# Substitutions in a minibinder against a betaproteobacterial cytoplasmic protein

The target is a cytoplasmic protein from Betaproteobacteria. Its binding site consists mostly of loops, together with a short helical stretch.

Target sequence: MKPSYVVLKNNHYTSDKFRSDYVSGEALYSEIGLDQAALIKQNSGYVNTCATRMSLALIKSGVPIHGRLKVKNGKYKGRTVEPGAKLLADQLASPHALGKPQIFKATDAPAKLTGKKGVVFFWKIDGYGGGHIDVIETTNSTQVCNSACYFSAKEVWFWPLD

Starting binder, a helical design of 64 residues: RSIEDLKEFIRELAKDDPELERKAMQFLKDSNGNAMLTIIMLLEDAKTRENYERIKQFKREFFQ

Predicted complex (target, then binder):
């Protein structure tokens, strides 16, 4: 069952490092008992924390997800998180998670996302082999473009939430 | 957009800060030349909101 947007947002660690409630990637991984610096040495892709931030937010919001990293510490010990944005998005498309997303091109994003809130996933980004997944809320097309835009993305997946 | 565009951005961002330039070029090496990962490392390292927003604007333009 889908969480409300406000529940998910409140459980989601912002990526804006200049907010007072910012949680660094190091602190994010430490919360789940893992060492981000060590993970980055094995695979530099771990510097991108968006899927781990979303995984943990979803777990905290009661959405069943699983992934390739085990939570070793804390309240959610024994659960798993998915550090890969595409693998996370694929499972969120399940009826047991968030259900079927709206899928459109990045050029349609201003028209499709203005005034909306929920989960967004940017895929097939020119020059990058990964994706980006985030919470989004916006009041105008300029804000959509400025907050989390990957305009070279050929696929934008969007799950509206309350 | 190219890795040379990213290197040029780094040099301008760090024009009066040789330590930042050295660190940013090391990020590029550590990421094996991956522009997105380098930009994420720059965002995480940014010490001022001004530089953070400059890096975000560059990201928007680079992946436009």
């Amino acid at each position: 069952m889908k969480p409300s947007y406000v529940v998910l947002k409140n459980n989601h660690y912002t990526s804006d490092k200049f907010r007072s409630d910012y949680v660094s990637g190091e602190a994010l991984y430490s919360e789940i008992g893992l060492d981000q610096a060590a993970l980055i040495k094995q695979n530099s892709g771990y510097v991108n924390t968006c899927a781990t931030r979303m995984s943990l937010a979803l777990i905290k919001s009661g959405v069943p997800i699983h992934g390739r990293l085990k939570v070793k510490n804390g309240k959610y010990k024994g659960r798993t998180v998915e550090p890969g944005a595409k693998l996370l998005a694929d499972q969120l498309a399940s009826p047991h998670a968030l259900g079927k997303p709206q899928i459109f091109k990045a050029t349609d994003a201003p028209a499709k996302l203005t005034g909306k809130k929920g989960v967004v996933f940017f895929w097939k980004i020119d020059g990058y082999g990964g994706g980006h997944i985030d919470v989004i809320e916006t009041t105008n097309s300029t804000q959509v473009c400025n907050s989390a835009c990957y305009f070279s993305a050929k696929e934008v997946w969007f799950w509206p939430l309350d | 957009r190219s890795i040379e565009d990213l290197k040029e951005f780094i040099r301008e961002l760090a024009k009066d800060d040789p330590e930042l330039e050295r660190k940013a070029m090391q990020f590029l090496k550590d990421s094996n030349g991956n522009a997105m990962l380098t930009i994420i490392m720059l965002l995480e390292d940014a010490k001022t909101r001004e530089n953070y927003e400059r890096i975000k604007q560059f990201k928007r333009e680079f992946f436009q």

Binder helix 3 lies against target S44, G45, V47, N48 and Y128, while helix 4 reaches from target K17 and F18 to S152. All structures and binding effects described here come from computation rather than experiment. Each trial alters the parent sequence, the best binder so far, and is compared with it.

## Trial 1: E44T

Binder E44, in helix 3, hydrogen-bonds to target Y22 and, through its backbone, to K17. Threonine is predicted to diminish binding greatly. No reliable complex emerges; in this background, the shorter side chain may give up Y22 without compensation.

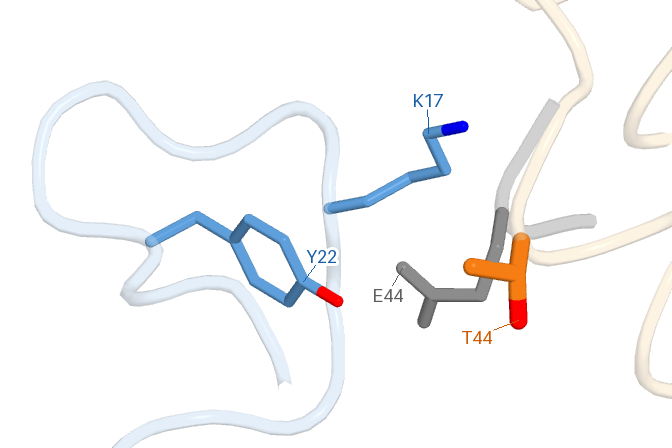
E44T near target K17 and Y22, with the old side chain gray, the new one orange and target residues blue. Only one of the repeated predictions is pictured each time, with dashes for its possible hydrogen bonds; the discussion ignores those that don't recur across predictions.

## Trial 2: I40L

Binder I40, in helix 3, rests against target V47 and N48. A large boost in binding is predicted for I40L, which enters the parent sequence. Leucine keeps both neighbors. Elsewhere, binder Y52 gains a hydrogen bond to the target K17 backbone, binder K56 a salt bridge to target D16, and binder F63 contact with target G127. Leucine suits helices better than β-branched isoleucine and may let the whole interface settle.

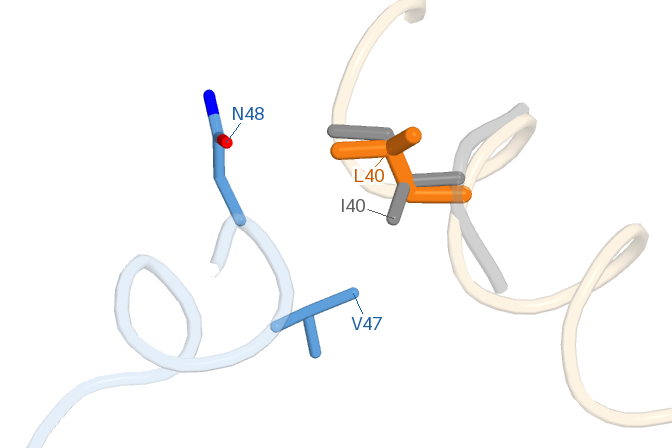
I40L beside target V47 and N48.

## Trial 3: A46Q and K59M

The backbone of binder loop residue A46 hydrogen-bonds to target K17, and binder K59, in helix 4, bonds to target Y150. Together, the substitutions are predicted to diminish binding sharply. The binder's placement becomes uncertain. Loop crowding or loss of lysine's amino group could be responsible.

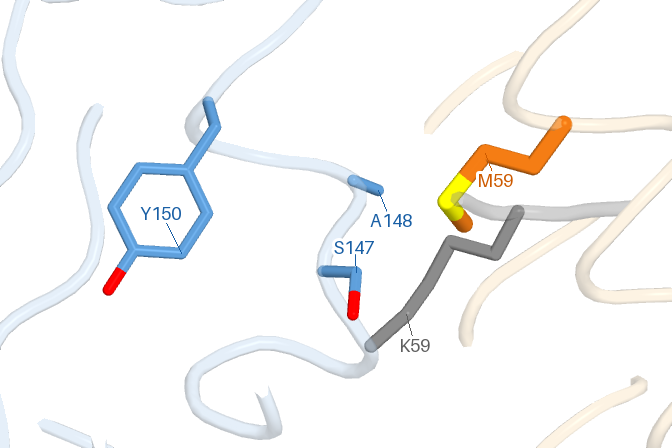
K59M near target S147, A148 and Y150.

## Trial 4: M36L and Q64E

Binder M36, in helix 3, nestles against target I125, Y128 and Y150; the binder's terminal Q64 grazes target F151 and S152. Predicted binding is greatly diminished by this pair, and no dependable arrangement results. Branched leucine may fit the aromatic rings less well than flexible methionine, though the added charge could also matter.

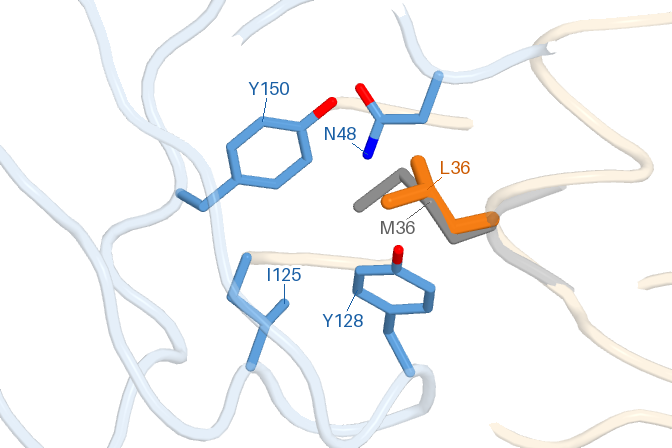
M36L among target N48, I125, Y128 and Y150.

## Trial 5: L40Q and L43E

In helix 3, binder L40 contacts target V47 and N48, while binder L43 brushes target K17. The two substitutions are predicted to diminish binding severely. The new contacts cannot be assigned, but replacing two leucines with polar residues plausibly weakens hydrophobic packing at the interface or within the binder.

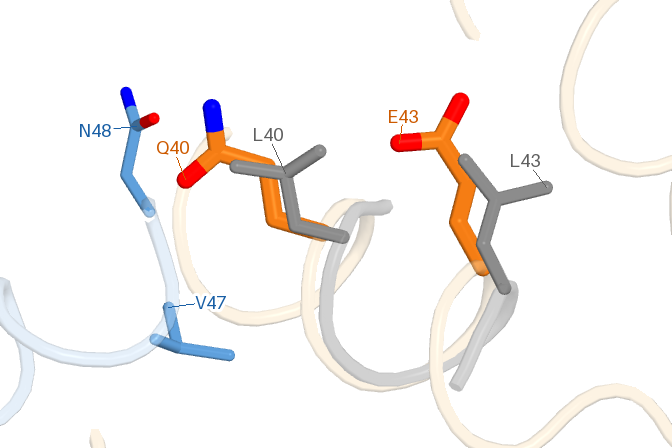
L40Q and L43E with target V47 and N48.

## Trial 6: N34E

Binder loop residue N34 lies against target Y128. Glutamate leaves predicted binding essentially unchanged and is not retained. E34 only skims Y128, suggesting that close contact from this position matters little.

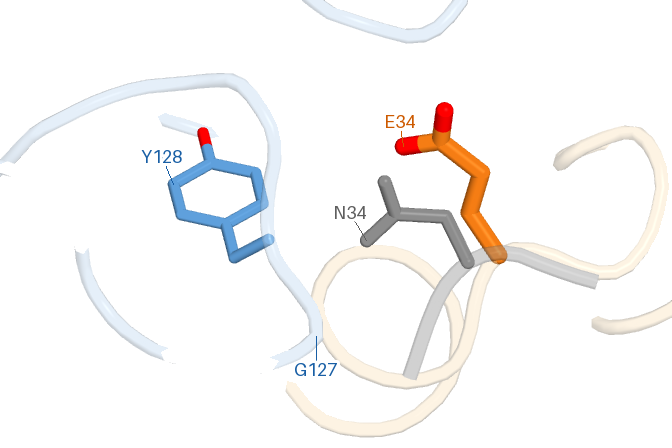
N34E near target G127 and Y128.

## Trial 7: L37V

Binder L37, in helix 3, spans target S44, G45 and Y128. Valine is predicted to diminish binding substantially. It touches S44 and V47 but no longer G45 or Y128, so leucine's extra length probably serves to bridge the target helix and the aromatic loop.

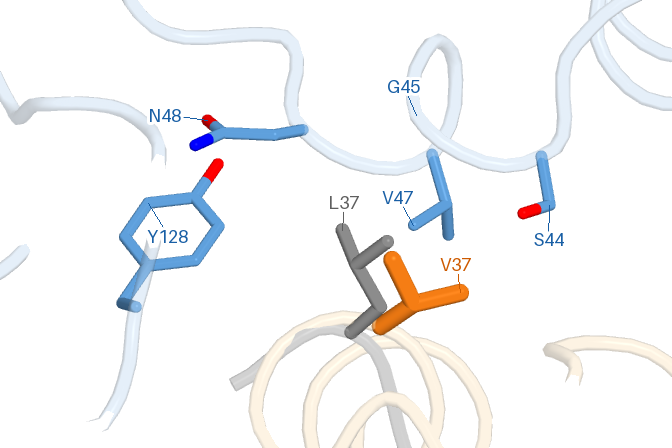
L37V with target S44, G45, V47, N48 and Y128.

## Trial 8: Y52F

Binder Y52, in helix 4, lies along target D16, K17 and F18, hydrogen-bonding to D16 and the backbones of S15 and K17. Removing its hydroxyl is predicted to diminish binding greatly. The variant has no well-defined placement, suggesting that the ring needs those hydrogen bonds to hold this loop.

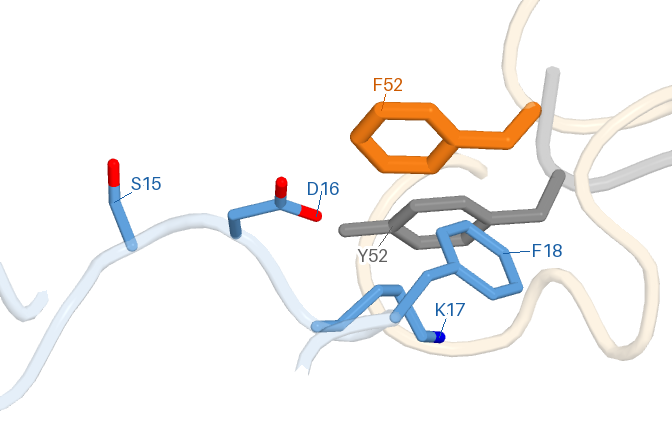
Y52F beside target S15, D16, K17 and F18.

## Trial 9: A46E

Binder A46 meets target K17 through a backbone hydrogen bond. With glutamate here, predicted binding is sharply diminished. No convincing complex forms despite the nearby positive charge. As with the glutamine tried earlier, a larger side chain may be hard to accommodate in this loop.

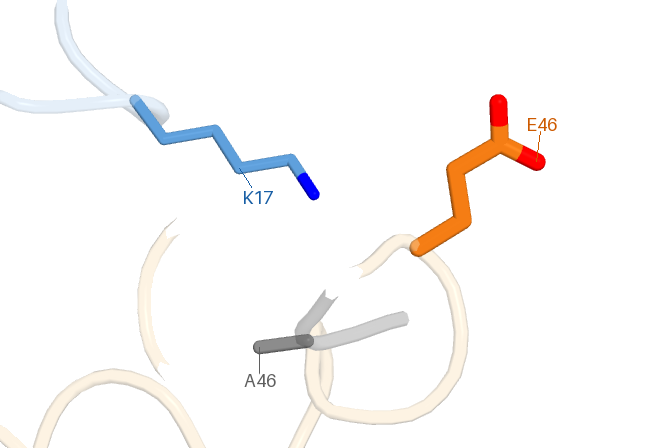
A46E near target K17, with the variant superimposed on the parent's pose.

## Trial 10: K59T

Binder K59 hydrogen-bonds to target Y150. The substitution is predicted to diminish binding markedly. T59 makes no lasting target contact, probably because it is too short. Binder R49 gains a salt bridge to target D16, but binder K56 loses its own, and binder Y52 loses its packing against D16 and its bond to the K17 backbone.

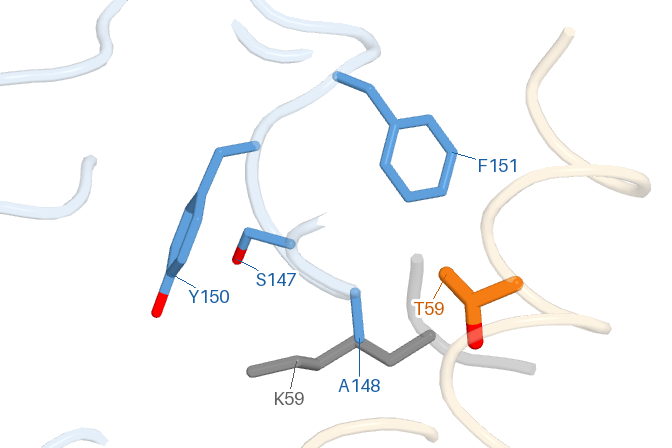
K59T near target S147, A148, Y150 and F151.

## Trial 11: L40M and E44D

Binder L40 adjoins target V47 and N48, and binder E44 bonds to target K17 and Y22. This combination is predicted to diminish binding greatly. M40 adds target Y128 to its contacts, D44 keeps only the K17 bond, and binder L43 gains a backbone bond to K17. However, binder Y52 and K56 suffer the same losses as in trial 10, which may outweigh these gains. Neither substitution can be blamed individually.

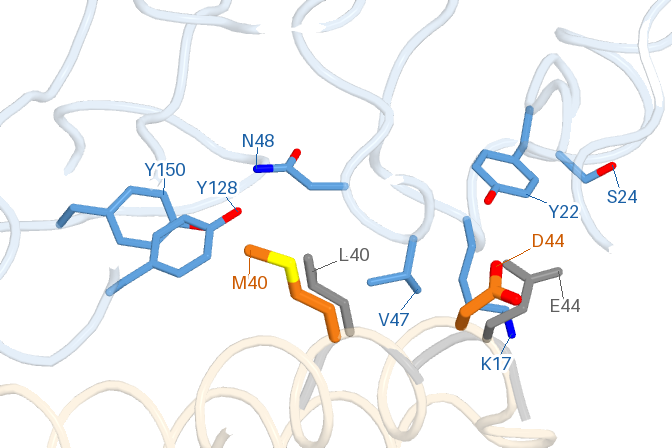
L40M and E44D with target K17, Y22, S24, V47, N48, Y128 and Y150.

## Trial 12: F63K

Binder F63, at the end of helix 4, sits against target I125, G127 and Y150, with backbone hydrogen bonds to S152. Lysine is predicted to diminish binding severely. The bound arrangement is unresolved; a charged, flexible chain probably suits this largely nonpolar patch poorly.

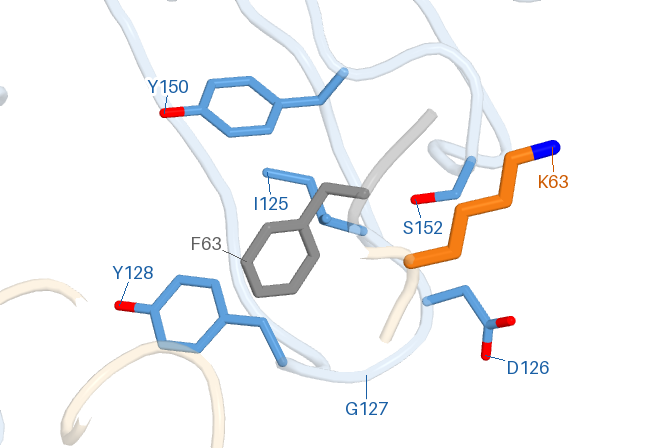
F63K superimposed on the parent's pose, near target I125, D126, G127, Y128, Y150 and S152.

## Trial 13: F63L

Leucine now replaces the binder ring that contacts target I125, G127 and Y150. Predicted binding is again greatly diminished, with no trustworthy placement. Hydrophobicity alone appears insufficient, and the patch may need phenylalanine's size and flat face.

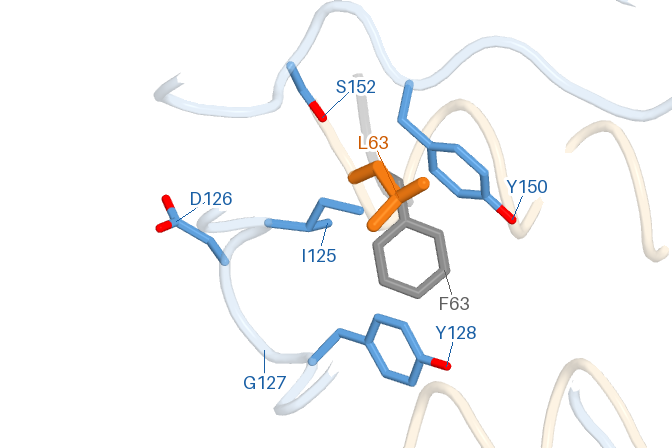
F63L near target I125, D126, G127, Y128, Y150 and S152.

## Trial 14: D45E

Binder D45, at the end of helix 3, has only glancing contact with target K17. D45E is predicted to boost binding and joins the parent sequence. E45 remains peripheral. Binder F27, in helix 2, gains contact with target S44 and V47, while binder L40 and M41 lose their packing against V47 and binder K56 loses its salt bridge. The local contacts do not explain the gain, though glutamate's greater helix propensity may contribute.

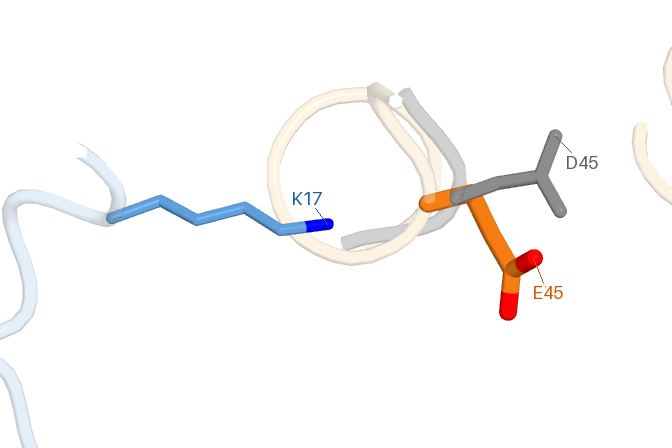
D45E beside target K17.

## Trial 15: M36L and K47E

Binder M36 contacts target Y128 and Y150, and binder loop residue K47 grazes target F18. The pair is predicted to diminish binding strongly. L36 keeps both tyrosines, E47 brushes K17 and F18, and binder Y52 loses its packing against target D16. Both variants containing M36L fare poorly, but neither isolates it.

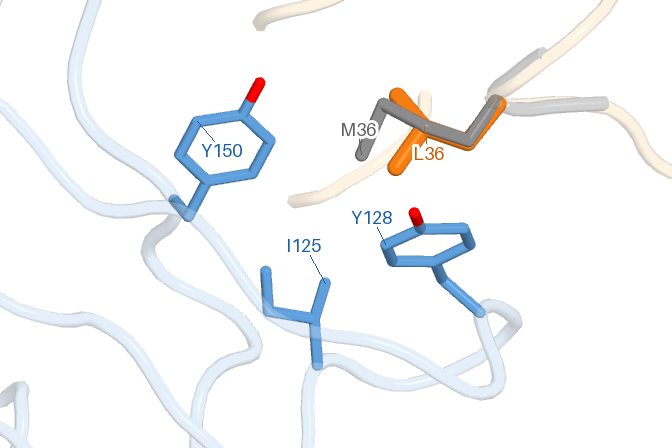
M36L with target I125, Y128 and Y150.

## Trial 16: M41F and E44T

In helix 3, binder M41 lightly touches target V47, and binder E44 bonds to target K17 and Y22. Together, the substitutions are predicted to boost binding, and both are kept. F41 remains marginal to V47, T44 retains only the backbone bond to K17, and binder L37 gains packing against V47. The contrast with trial 1 suggests that threonine's effect depends on context, whether F41, the earlier I40L and D45E, or a combination.

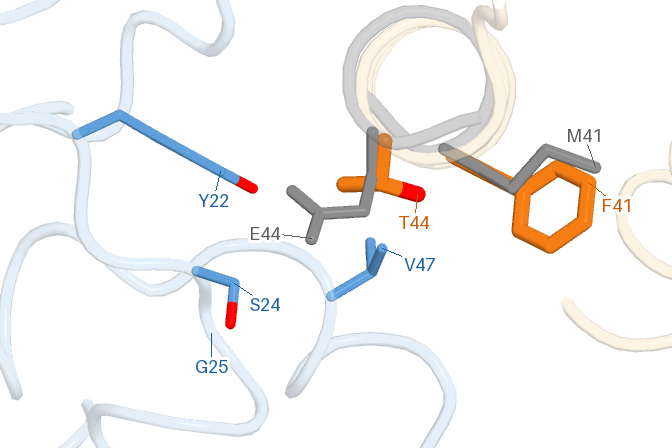
E44T and M41F near target Y22, S24, G25 and V47.

## Trial 17: L40F

Binder L40 now rests against target N48. Phenylalanine is predicted to diminish binding greatly. F40 reaches both V47 and N48, but binder Y52 loses its hydrogen bond to target D16. The bulkier ring may shift the binder enough to disturb that distant anchor.

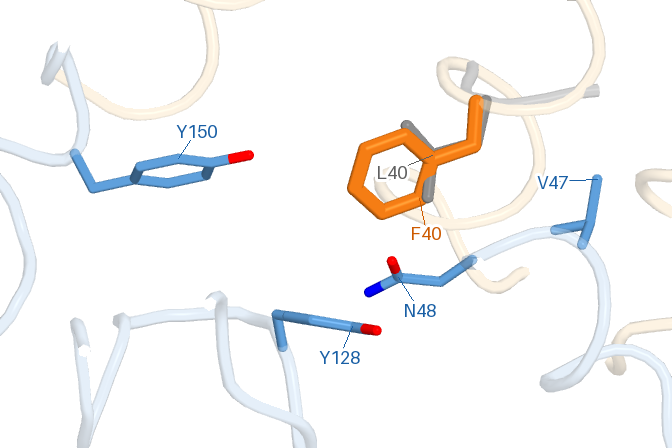
L40F among target V47, N48, Y128 and Y150.

## What the predictions favor

The best design carries I40L, M41F, E44T and D45E. It has a confidently modelled interface and is predicted to bind far better than the starting binder.

Final sequence: RSIEDLKEFIRELAKDDPELERKAMQFLKDSNGNAMLTILFLLTEAKTRENYERIKQFKREFFQ

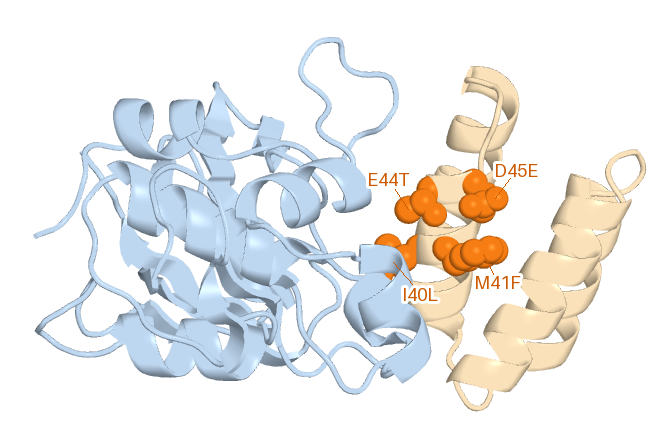
The final complex, with the target pale blue, the binder pale orange and side chains that differ from the start as orange spheres.

On binder helix 3, the predictions favor leucine at 37 to bridge the target helix and Y128, and leucine at 40 against target N48. Methionine at 36 appears to suit target Y128 and Y150, although that evidence comes only from paired substitutions. Glutamate is favored over aspartate at 45, whereas F41 and T44 are supported only together.

On binder helix 4, they favor tyrosine at 52 for both packing and hydrogen bonding to the target D16–F18 loop, a long hydrogen-bond donor at 59 for target Y150, and an aromatic ring at 63 beside target G127. They argue against shortening binder residues 37 or 59, removing the hydroxyl at 52 or the ring at 63, placing phenylalanine at 40, or exchanging the small A46 for a long polar side chain.